User: A glutamate juts from a helix, between a leucine and an arginine, on this toxin from Gammaproteobacteria. I have an antibody Fv designed against that surface.

Target: MVANTLVLKPRAEQDLERIFEYSYTEFGWQQAQQYISDLDQTFQTLAASTDLAINYDHVRPGLKAFPVGAHIVFFRATDTGIEVIRVLHQSMDYPRHV

Starting Fv: VH: QVHLEESGGGLVKPGGSLRLSCVASGFTFDLAQFSWIRQAPGKGLEWLSYISGIFGRTSNADSMKGRFTISRDNARSSLYLQVHSLRVEDTAVYYCARVTVDDPDLNPFYDHWGQGTLVTVSS VL: QSALTQPPSASGTPGQRVTISCSGSSSNIGEDGVHWYQQLPGTAPKLLIYSDNKRPSGVPDRFSGSRSGTSASLAISGLRSEDEADYYCAAGGEDLPYAVFGTGTKVTVL

Structure prediction before any mutation:
């Protein structure tokens, strides 16, 4: 990866909105903010080095996955960074939702 | 109970500007997502603009060509639509609506609407 | 994107079943759910059906929705005079945060 561009697809943005709401409801605002911050830091790290991720080509060509907390980040490498496709709970049926 | 109340409409001449407001109560405003939707007299519903919750991202209909700007003020639980370069065809009732999505397909829909504010653009 | 197509009007007598069609394409209805809004004269739209066939609290069970492929339908059974309104279908566009609205159907109770 030559550059560090981070793009969130609309469904990934909705995933984060819902993760924040759940975290806020269960653990409070500070915990929710920290968890989103941890996810964002992970996105930046992956944008800089996509080779940290698990290859998921058998589901979709070019798809990569990386676990964070209770979730899995699904993304693709781009010419300038990454495109985050979904952020799904680890218990979900991934091929159906990516 | 969820409440949305629009204001700021009125009579304006072509080329003029207005700022529409939507004051919300009964829910956690900072987490909520919104759109502005309008309805010209005797016509259907037209989506104008969207703003997300936690990330503050915005989208506008292509037909607006940068003439409309959505924004929010979380401290005041308020949503705004700044409208510029108004034309007679912009005459409509303007609604704010709260966006929600249904699991797991994330299809958006509007679960609550304000009562609307009328903008009349006339010479 | 393009508006969803609805008949401009539908009518029935009290007690009848009235159906309203909503036609789209794979780019708007596709795998996405269809929602329905009721607009009584002089009022704001109100959510009637979401995600094809789900009723929010307070909506009578005589309102029902269905979808097959890129076509959806709203049915009103036991038609009442208070059902006289405009009805709009809606589905997601290319971006999830907004909806494409149907052209609207005016239901008249005879």
């Amino acid at each position: 990866m030559v550059a560090n561009t981070l793009v969130l697809k609309p469904r990934a943005e909705q995933d984060l909105e819902r993760i924040f709401e759940y975290s806020y409801t269960e653990f409070g605002w500070q915990q929710a903010q920290q968890y989103i911050s941890d996810l964002d830091q992970t996105f930046q790290t992956l944008a800089a080095s996509t080779d940290l991720a698990i290859n998921y080509d058998h589901v979709r060509p070019g798809l990569k996955a990386f676990p964070v907390g209770a979730h899995i980040v699904f993304f693709r490498a781009t010419d300038t960074g990454i495109e985050v496709i979904r952020v799904l709970h680890q218990s979900m049926d991934y091929p159906r939702h990516v | 109970q969820v409440h949305l109340e629009e204001s700021g409409g009125g009579l304006v001449k072509p080329g003029g500007s207005l700022r529409l407001s939507c004051v919300a109560s009964g829910f956690t405003f900072d987490l909520a997502q919104f759109s502005w939707i309008r309805q010209a007299p005797g016509k259907g519903l037209e989506w104008l603009s969207y703003i997300s919750g936690i990330f503050g991202r915005t989208s506008n209909a292509d037909s607006m060509k940068g003439r409309f700007t959505i924004s929010r003020d979380n401290a005041r639980s308020s949503l705004y639509l700044q409208v510029h370069s108004l034309r007679v065809e912009d005459t409509a009732v303007y609604y704010c609506a709260r966006v929600t999505v249904d699991d797991p397909d994330l299809n958006p829909f509007y679960d609550h609407w304000g009562q609307g504010t009328l903008v009349t653009v006339s010479s | 994107q393009s508006a969803l197509t609805q008949p401009p009007s539908a009518s029935g007598t009290p007690g009848q079943r009235v159906t309203i069609s909503c036609s789209g394409s794979s780019s708007n209805i596709g795998e996405d759910g269809v929602h329905w809004y009721q607009q009584l004269p002089g009022t704001a739209p109100k959510l009637l059906i979401y995600s094809d066939n789900k009723r929010p609290s307070g909506v009578p069970d005589r309102f029902s929705g269905s979808r097959s492929g890129t076509s959806a339908s709203l049915a009103i059974s036991g038609l009442r005079s208070e059902d006289e309104a405009d009805y709009y279908c809606a589905a997601g566009g290319e971006d999830l945060p907004y909806a494409v609205f149907g052209t609207g159907t005016k239901v008249t109770v005879l």

How does it sit?

Advisor: All structures and binding effects here are calculated, with none measured. Numbering runs sequentially along each chain. The glutamate, target Glu17, hydrogen-bonds to the backbone of CDR-H2. Along the same helix, target Gln14 meets CDR-H1 and CDR-H3, and Arg11 meets CDR-L1. Each trial is compared with the parent, the best design up to that point.

User: What does heavy-chain Asp105→Leu do in CDR-H3?

Advisor: It is predicted to improve binding and becomes the parent. The aspartate only grazes target Arg11. In a shifted pose, the leucine nestles against target Leu88, Met92, Asp93, Tyr94 and His97, with a backbone hydrogen bond to His97. Covering this partly hydrophobic patch probably outweighs the loss of salt bridges to target Arg11 and Arg18.

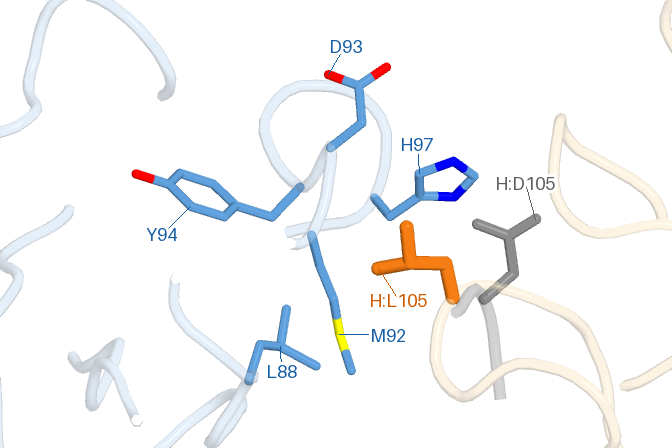
Heavy-chain Asp105→Leu, old side chain gray and new orange, with the old binder overlaid on the new pose and target Leu88, Met92 and His97 in blue. In every panel, a dashed line is a polar contact in that particular model; the text goes by what most predictions agree on, which may be fewer bonds.

User: And heavy-chain Gln33→Glu, in CDR-H1?

Advisor: That brings a large predicted loss. The glutamine hydrogen-bonds to target Gln14, whereas the variant cannot be docked reliably. Glutamate keeps the shape but cannot donate a hydrogen bond, and its charge may be repelled by nearby target Glu17.

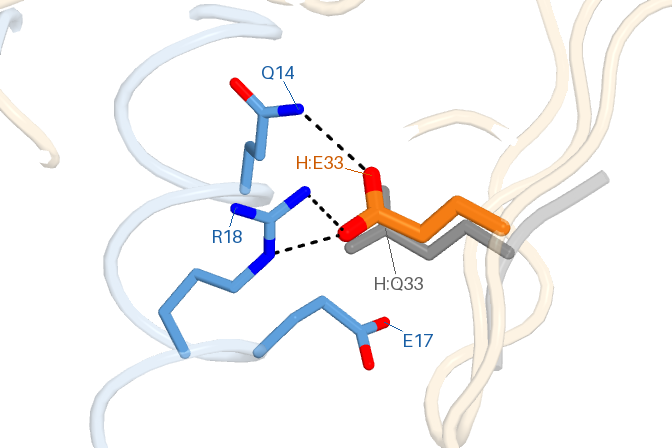
Heavy-chain Gln33→Glu with target Gln14, Glu17 and Arg18.

User: What about heavy-chain Tyr50→Arg in CDR-H2, with light-chain Leu96→Arg/Pro97→Thr in CDR-L3?

Advisor: The combination ranks far lower. In the parent, Tyr50 brushes target Gln14, Leu96 brushes target Arg11, and Pro97 rests on target Pro10 and Gln14, its backbone bonding to the latter. The variant has no dependable pose. Added positive charge near Arg11 or a loosened loop could be responsible, but no substitution can be singled out.

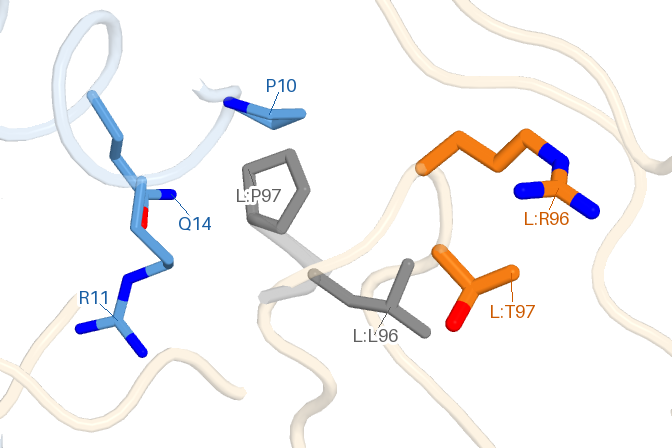
Light-chain Leu96→Arg/Pro97→Thr, overlaid on the parent's pose, with target Pro10, Arg11 and Gln14.

User: How does heavy-chain Ser52→Arg/Phe55→Ile/Leu105→Thr fare, across CDR-H2 and CDR-H3?

Advisor: It is predicted to impair binding severely, and its placement is uncertain. Ser52's hydrogen bond to target Glu17, Phe55's fit against target Leu16, Glu17 and Ile36, and Leu105's patch are all disturbed at once, so their separate costs are unknown.

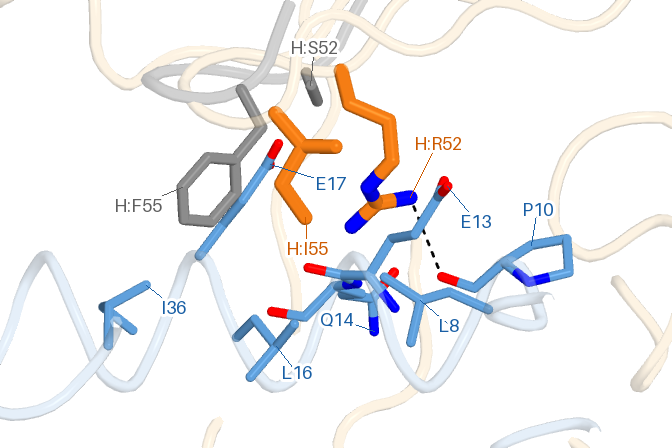
Heavy-chain Ser52→Arg/Phe55→Ile with target Glu13, Leu16, Glu17 and Ile36.

User: And heavy-chain Pro108→Thr, in CDR-H3?

Advisor: It ranks lower. The proline skims target Arg11 and Gln14, the threonine only Gln14. The pose shifts, restoring salt bridges to target Arg11 and Arg18 but pulling heavy-chain Pro104 away from both. The proline's rigid ring may serve mainly to shape the loop.

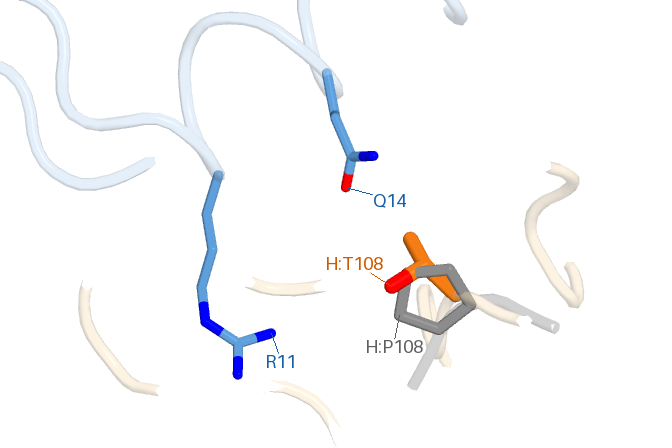
Heavy-chain Pro108→Thr with target Arg11 and Gln14.

User: What happens with heavy-chain Ile54→Tyr/Asn107→Asp plus light-chain Asp32→Tyr?

Advisor: The set gives a predicted gain and is carried forward. In CDR-H2, Tyr54 keeps isoleucine's contacts with target Glu17 and Phe20 and adds a hydrogen bond to target Gln33. In CDR-H3, Asp107 turns a glancing contact with target Arg11 into a salt bridge. In CDR-L1, position 32 trades a hydrogen bond to target His97 for a ring against Arg11. Light-chain Glu31 also pairs with target Arg60. Any of these could contribute.

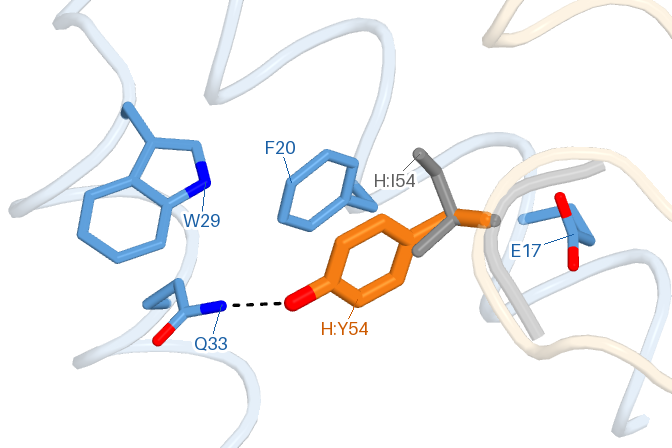
Heavy-chain Ile54→Tyr with target Glu17, Phe20, Trp29 and Gln33.

User: How about heavy-chain Pro104→Glu, in CDR-H3?

Advisor: Predicted binding is about the same, so the parent stays. The proline lies against target Arg18 and Met92, with a backbone hydrogen bond to target Arg86. Glutamate instead forms a salt bridge with target Arg96, while heavy-chain Leu105 loses its packing. The gains and losses seem to cancel.

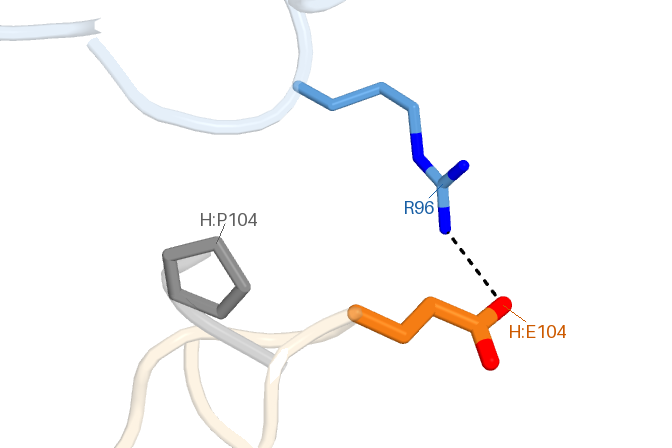
Heavy-chain Pro104→Glu with target Arg96, the old binder overlaid on the new pose.

User: And heavy-chain Val99→Leu, at the base of CDR-H3?

Advisor: The result is a predicted loss. Neither residue makes lasting contact with the target, yet heavy-chain Ser52 lets go of target Glu17, and light-chain Glu31 switches from target Arg60 to Arg11. The larger side chain may nudge neighboring loops.

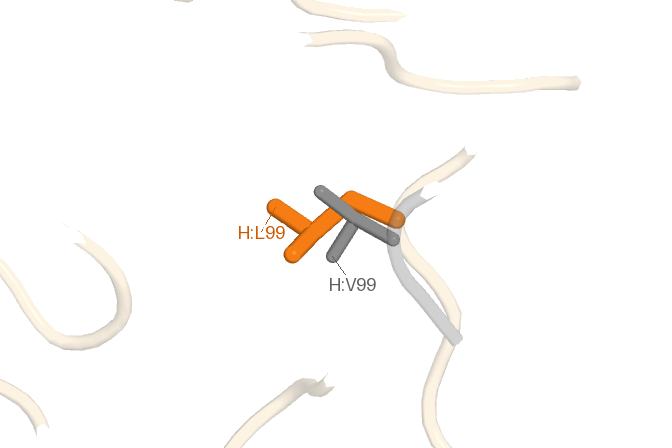
Heavy-chain Val99→Leu, with no target residue near enough to show.

User: What does heavy-chain Gln33→Leu do?

Advisor: It ranks much lower. The glutamine bonds to target Gln14 and leans on Glu17, while leucine merely grazes Gln14. Since glutamate also fares badly here, the position appears to need a side chain that is both polar and neutral.

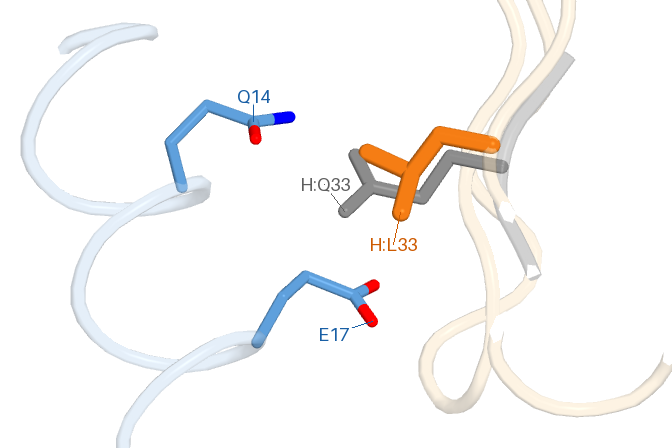
Heavy-chain Gln33→Leu with target Gln14 and Glu17.

User: And heavy-chain Ser52→Ile?

Advisor: It is predicted to impair binding sharply. Isoleucine still touches target Glu17 but cannot make serine's hydrogen bond. Covering a carboxylate while removing its partner is probably costly.

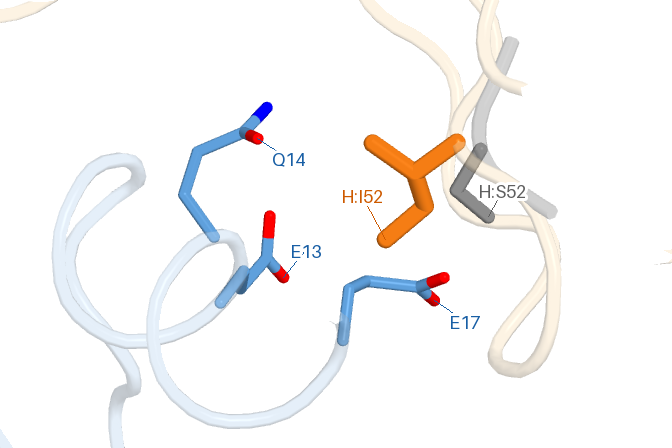
Heavy-chain Ser52→Ile with target Glu13, Gln14 and Glu17.

User: What about light-chain Gly92→Asp, in CDR-L3?

Advisor: The predicted loss is large. Glycine hardly reaches target Arg11, and aspartate forms a salt bridge with it. However, heavy-chain Gln33 loses its bond to target Gln14, and heavy-chain Pro104 leaves target Arg18 and Arg86. Making room for a side chain here may disrupt more than the charge pair repays.

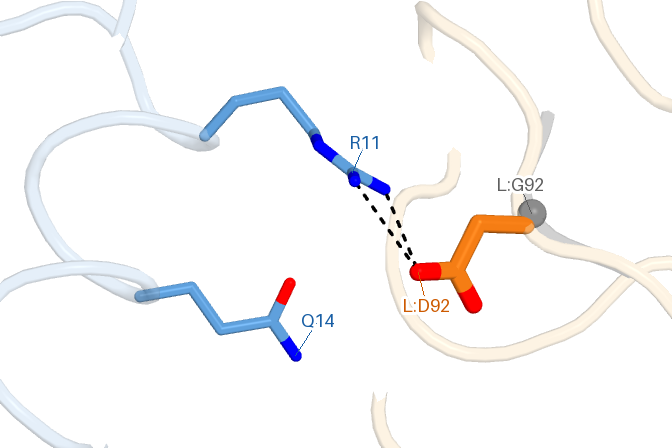
Light-chain Gly92→Asp with target Arg11 and Gln14, the old binder overlaid on the new pose.

User: How does heavy-chain Tyr54→Ser compare?

Advisor: It ranks lower. Serine retains the backbone bond to target Glu17 and contact with Phe20, but loses the hydrogen bond to target Gln33. Heavy-chain Ser52 and Phe55 also loosen their hold on Glu17. Tyrosine's reach and bulk likely help seat the loop.

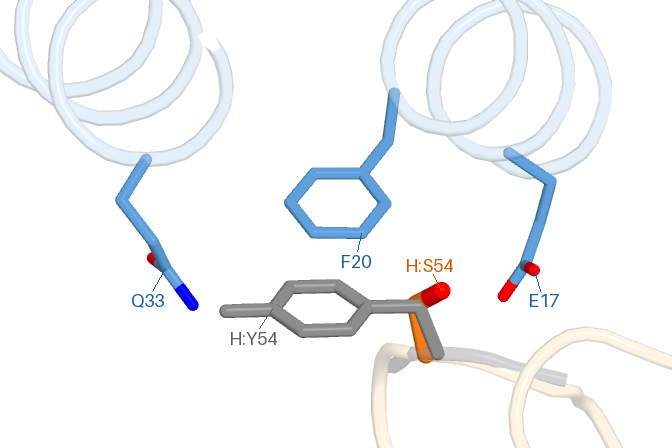
Heavy-chain Tyr54→Ser with target Glu17, Phe20 and Gln33.

User: And heavy-chain Tyr50→His?

Advisor: This is predicted to improve binding and becomes the parent. The tyrosine, which in its current setting hydrogen-bonds to target Gln14, gives way to a histidine that scarcely reaches it. Heavy-chain Gln33 also loses contact with target Glu17. These contacts do not explain the gain.

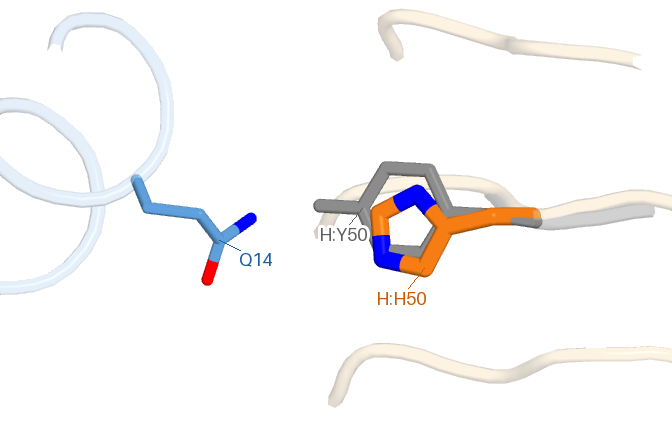
Heavy-chain Tyr50→His with target Gln14.

User: What about heavy-chain Arg57→Leu/Leu105→Glu with light-chain Asp95→His?

Advisor: Together they rank far lower. In CDR-H2, Leu57 still touches target Glu13 but lacks arginine's salt bridge. In CDR-L3, His95 forfeits the salt bridge to target Lys9. Glu105 stays against target Met92 and His97 but leaves Leu88. Lost charge pairing and poorer hydrophobic cover are both plausible causes.

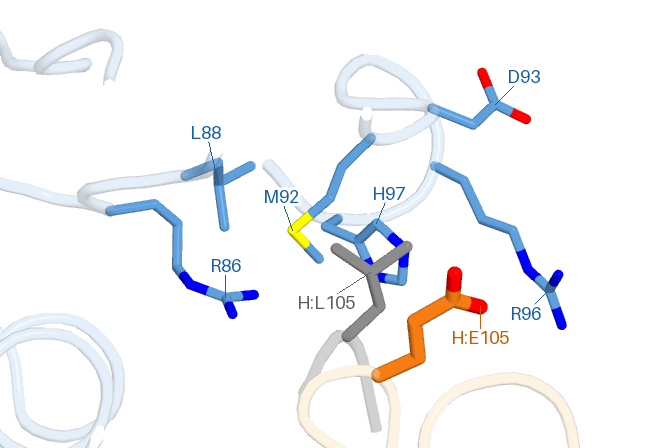
Heavy-chain Leu105→Glu with target Leu88, Met92 and His97.

User: And heavy-chain Ser52→Thr?

Advisor: The ranking is essentially unchanged, and serine stays. Threonine preserves both the hydrogen bond and the packing with target Glu17. It is branched like isoleucine, which suggests that isoleucine's problem is chiefly the missing hydroxyl.

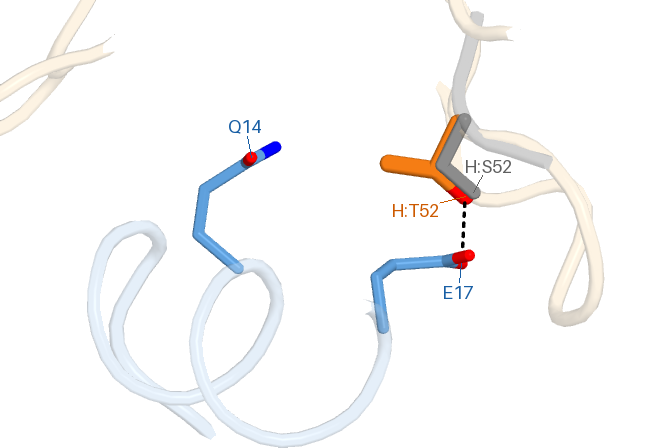
Heavy-chain Ser52→Thr with target Gln14 and Glu17.

User: What does light-chain Glu94→Gln do in CDR-L3?

Advisor: It makes no appreciable predicted difference, so the parent is kept. Both residues bond to target Arg11 through the backbone, which probably explains why the charge matters little.

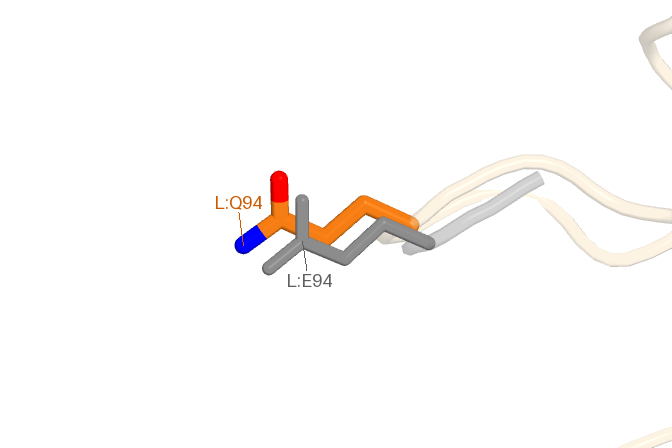
Light-chain Glu94→Gln, with no target residue close enough to be drawn.

User: Which design is best overall?

Advisor: The one carrying heavy-chain Tyr50→His/Ile54→Tyr/Asp105→Leu/Asn107→Asp and light-chain Asp32→Tyr. It ranks far higher than the start, and its interface is predicted with confidence.

Final Fv: VH: QVHLEESGGGLVKPGGSLRLSCVASGFTFDLAQFSWIRQAPGKGLEWLSHISGYFGRTSNADSMKGRFTISRDNARSSLYLQVHSLRVEDTAVYYCARVTVDDPLLDPFYDHWGQGTLVTVSS VL: QSALTQPPSASGTPGQRVTISCSGSSSNIGEYGVHWYQQLPGTAPKLLIYSDNKRPSGVPDRFSGSRSGTSASLAISGLRSEDEADYYCAAGGEDLPYAVFGTGTKVTVL

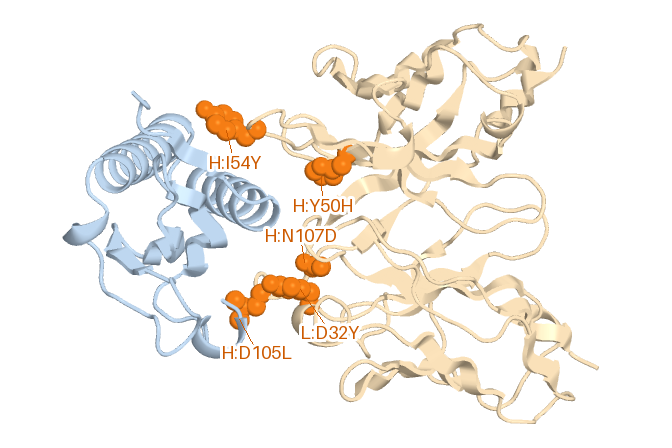
The final complex, target pale blue and binder pale orange, with side chains that differ from the start as orange spheres.

User: So what does this target want from a binder?

Advisor: The predictions favor precise polar partners along the target helix: a small hydroxyl at heavy-chain 52 and CDR-H2 backbone bonds for Glu17, and a neutral amide at heavy-chain 33 for Gln14. They also prefer histidine to tyrosine at heavy-chain 50, for unclear reasons.

Large side chains cover the flanks. Heavy-chain Tyr54 and Phe55 span target Leu16, Phe20, Trp29 and Ile36, while heavy-chain Leu105 covers target Leu88, Met92 and His97. Target Arg11 is met by heavy-chain Asp107, light-chain Tyr32 and the CDR-L3 backbone. Heavy-chain Arg57 pairs with target Glu13, and light-chain Asp95 and Glu31 with target Lys9 and Arg60, though none of these pairs is tested alone.

The predictions argue against charged or greasy residues at heavy-chain 33, a greasy one at 52, shrinking Tyr54, enlarging Val99 or replacing Pro108. They also favor keeping light-chain Gly92, where a new salt bridge comes at the expense of the surrounding fit.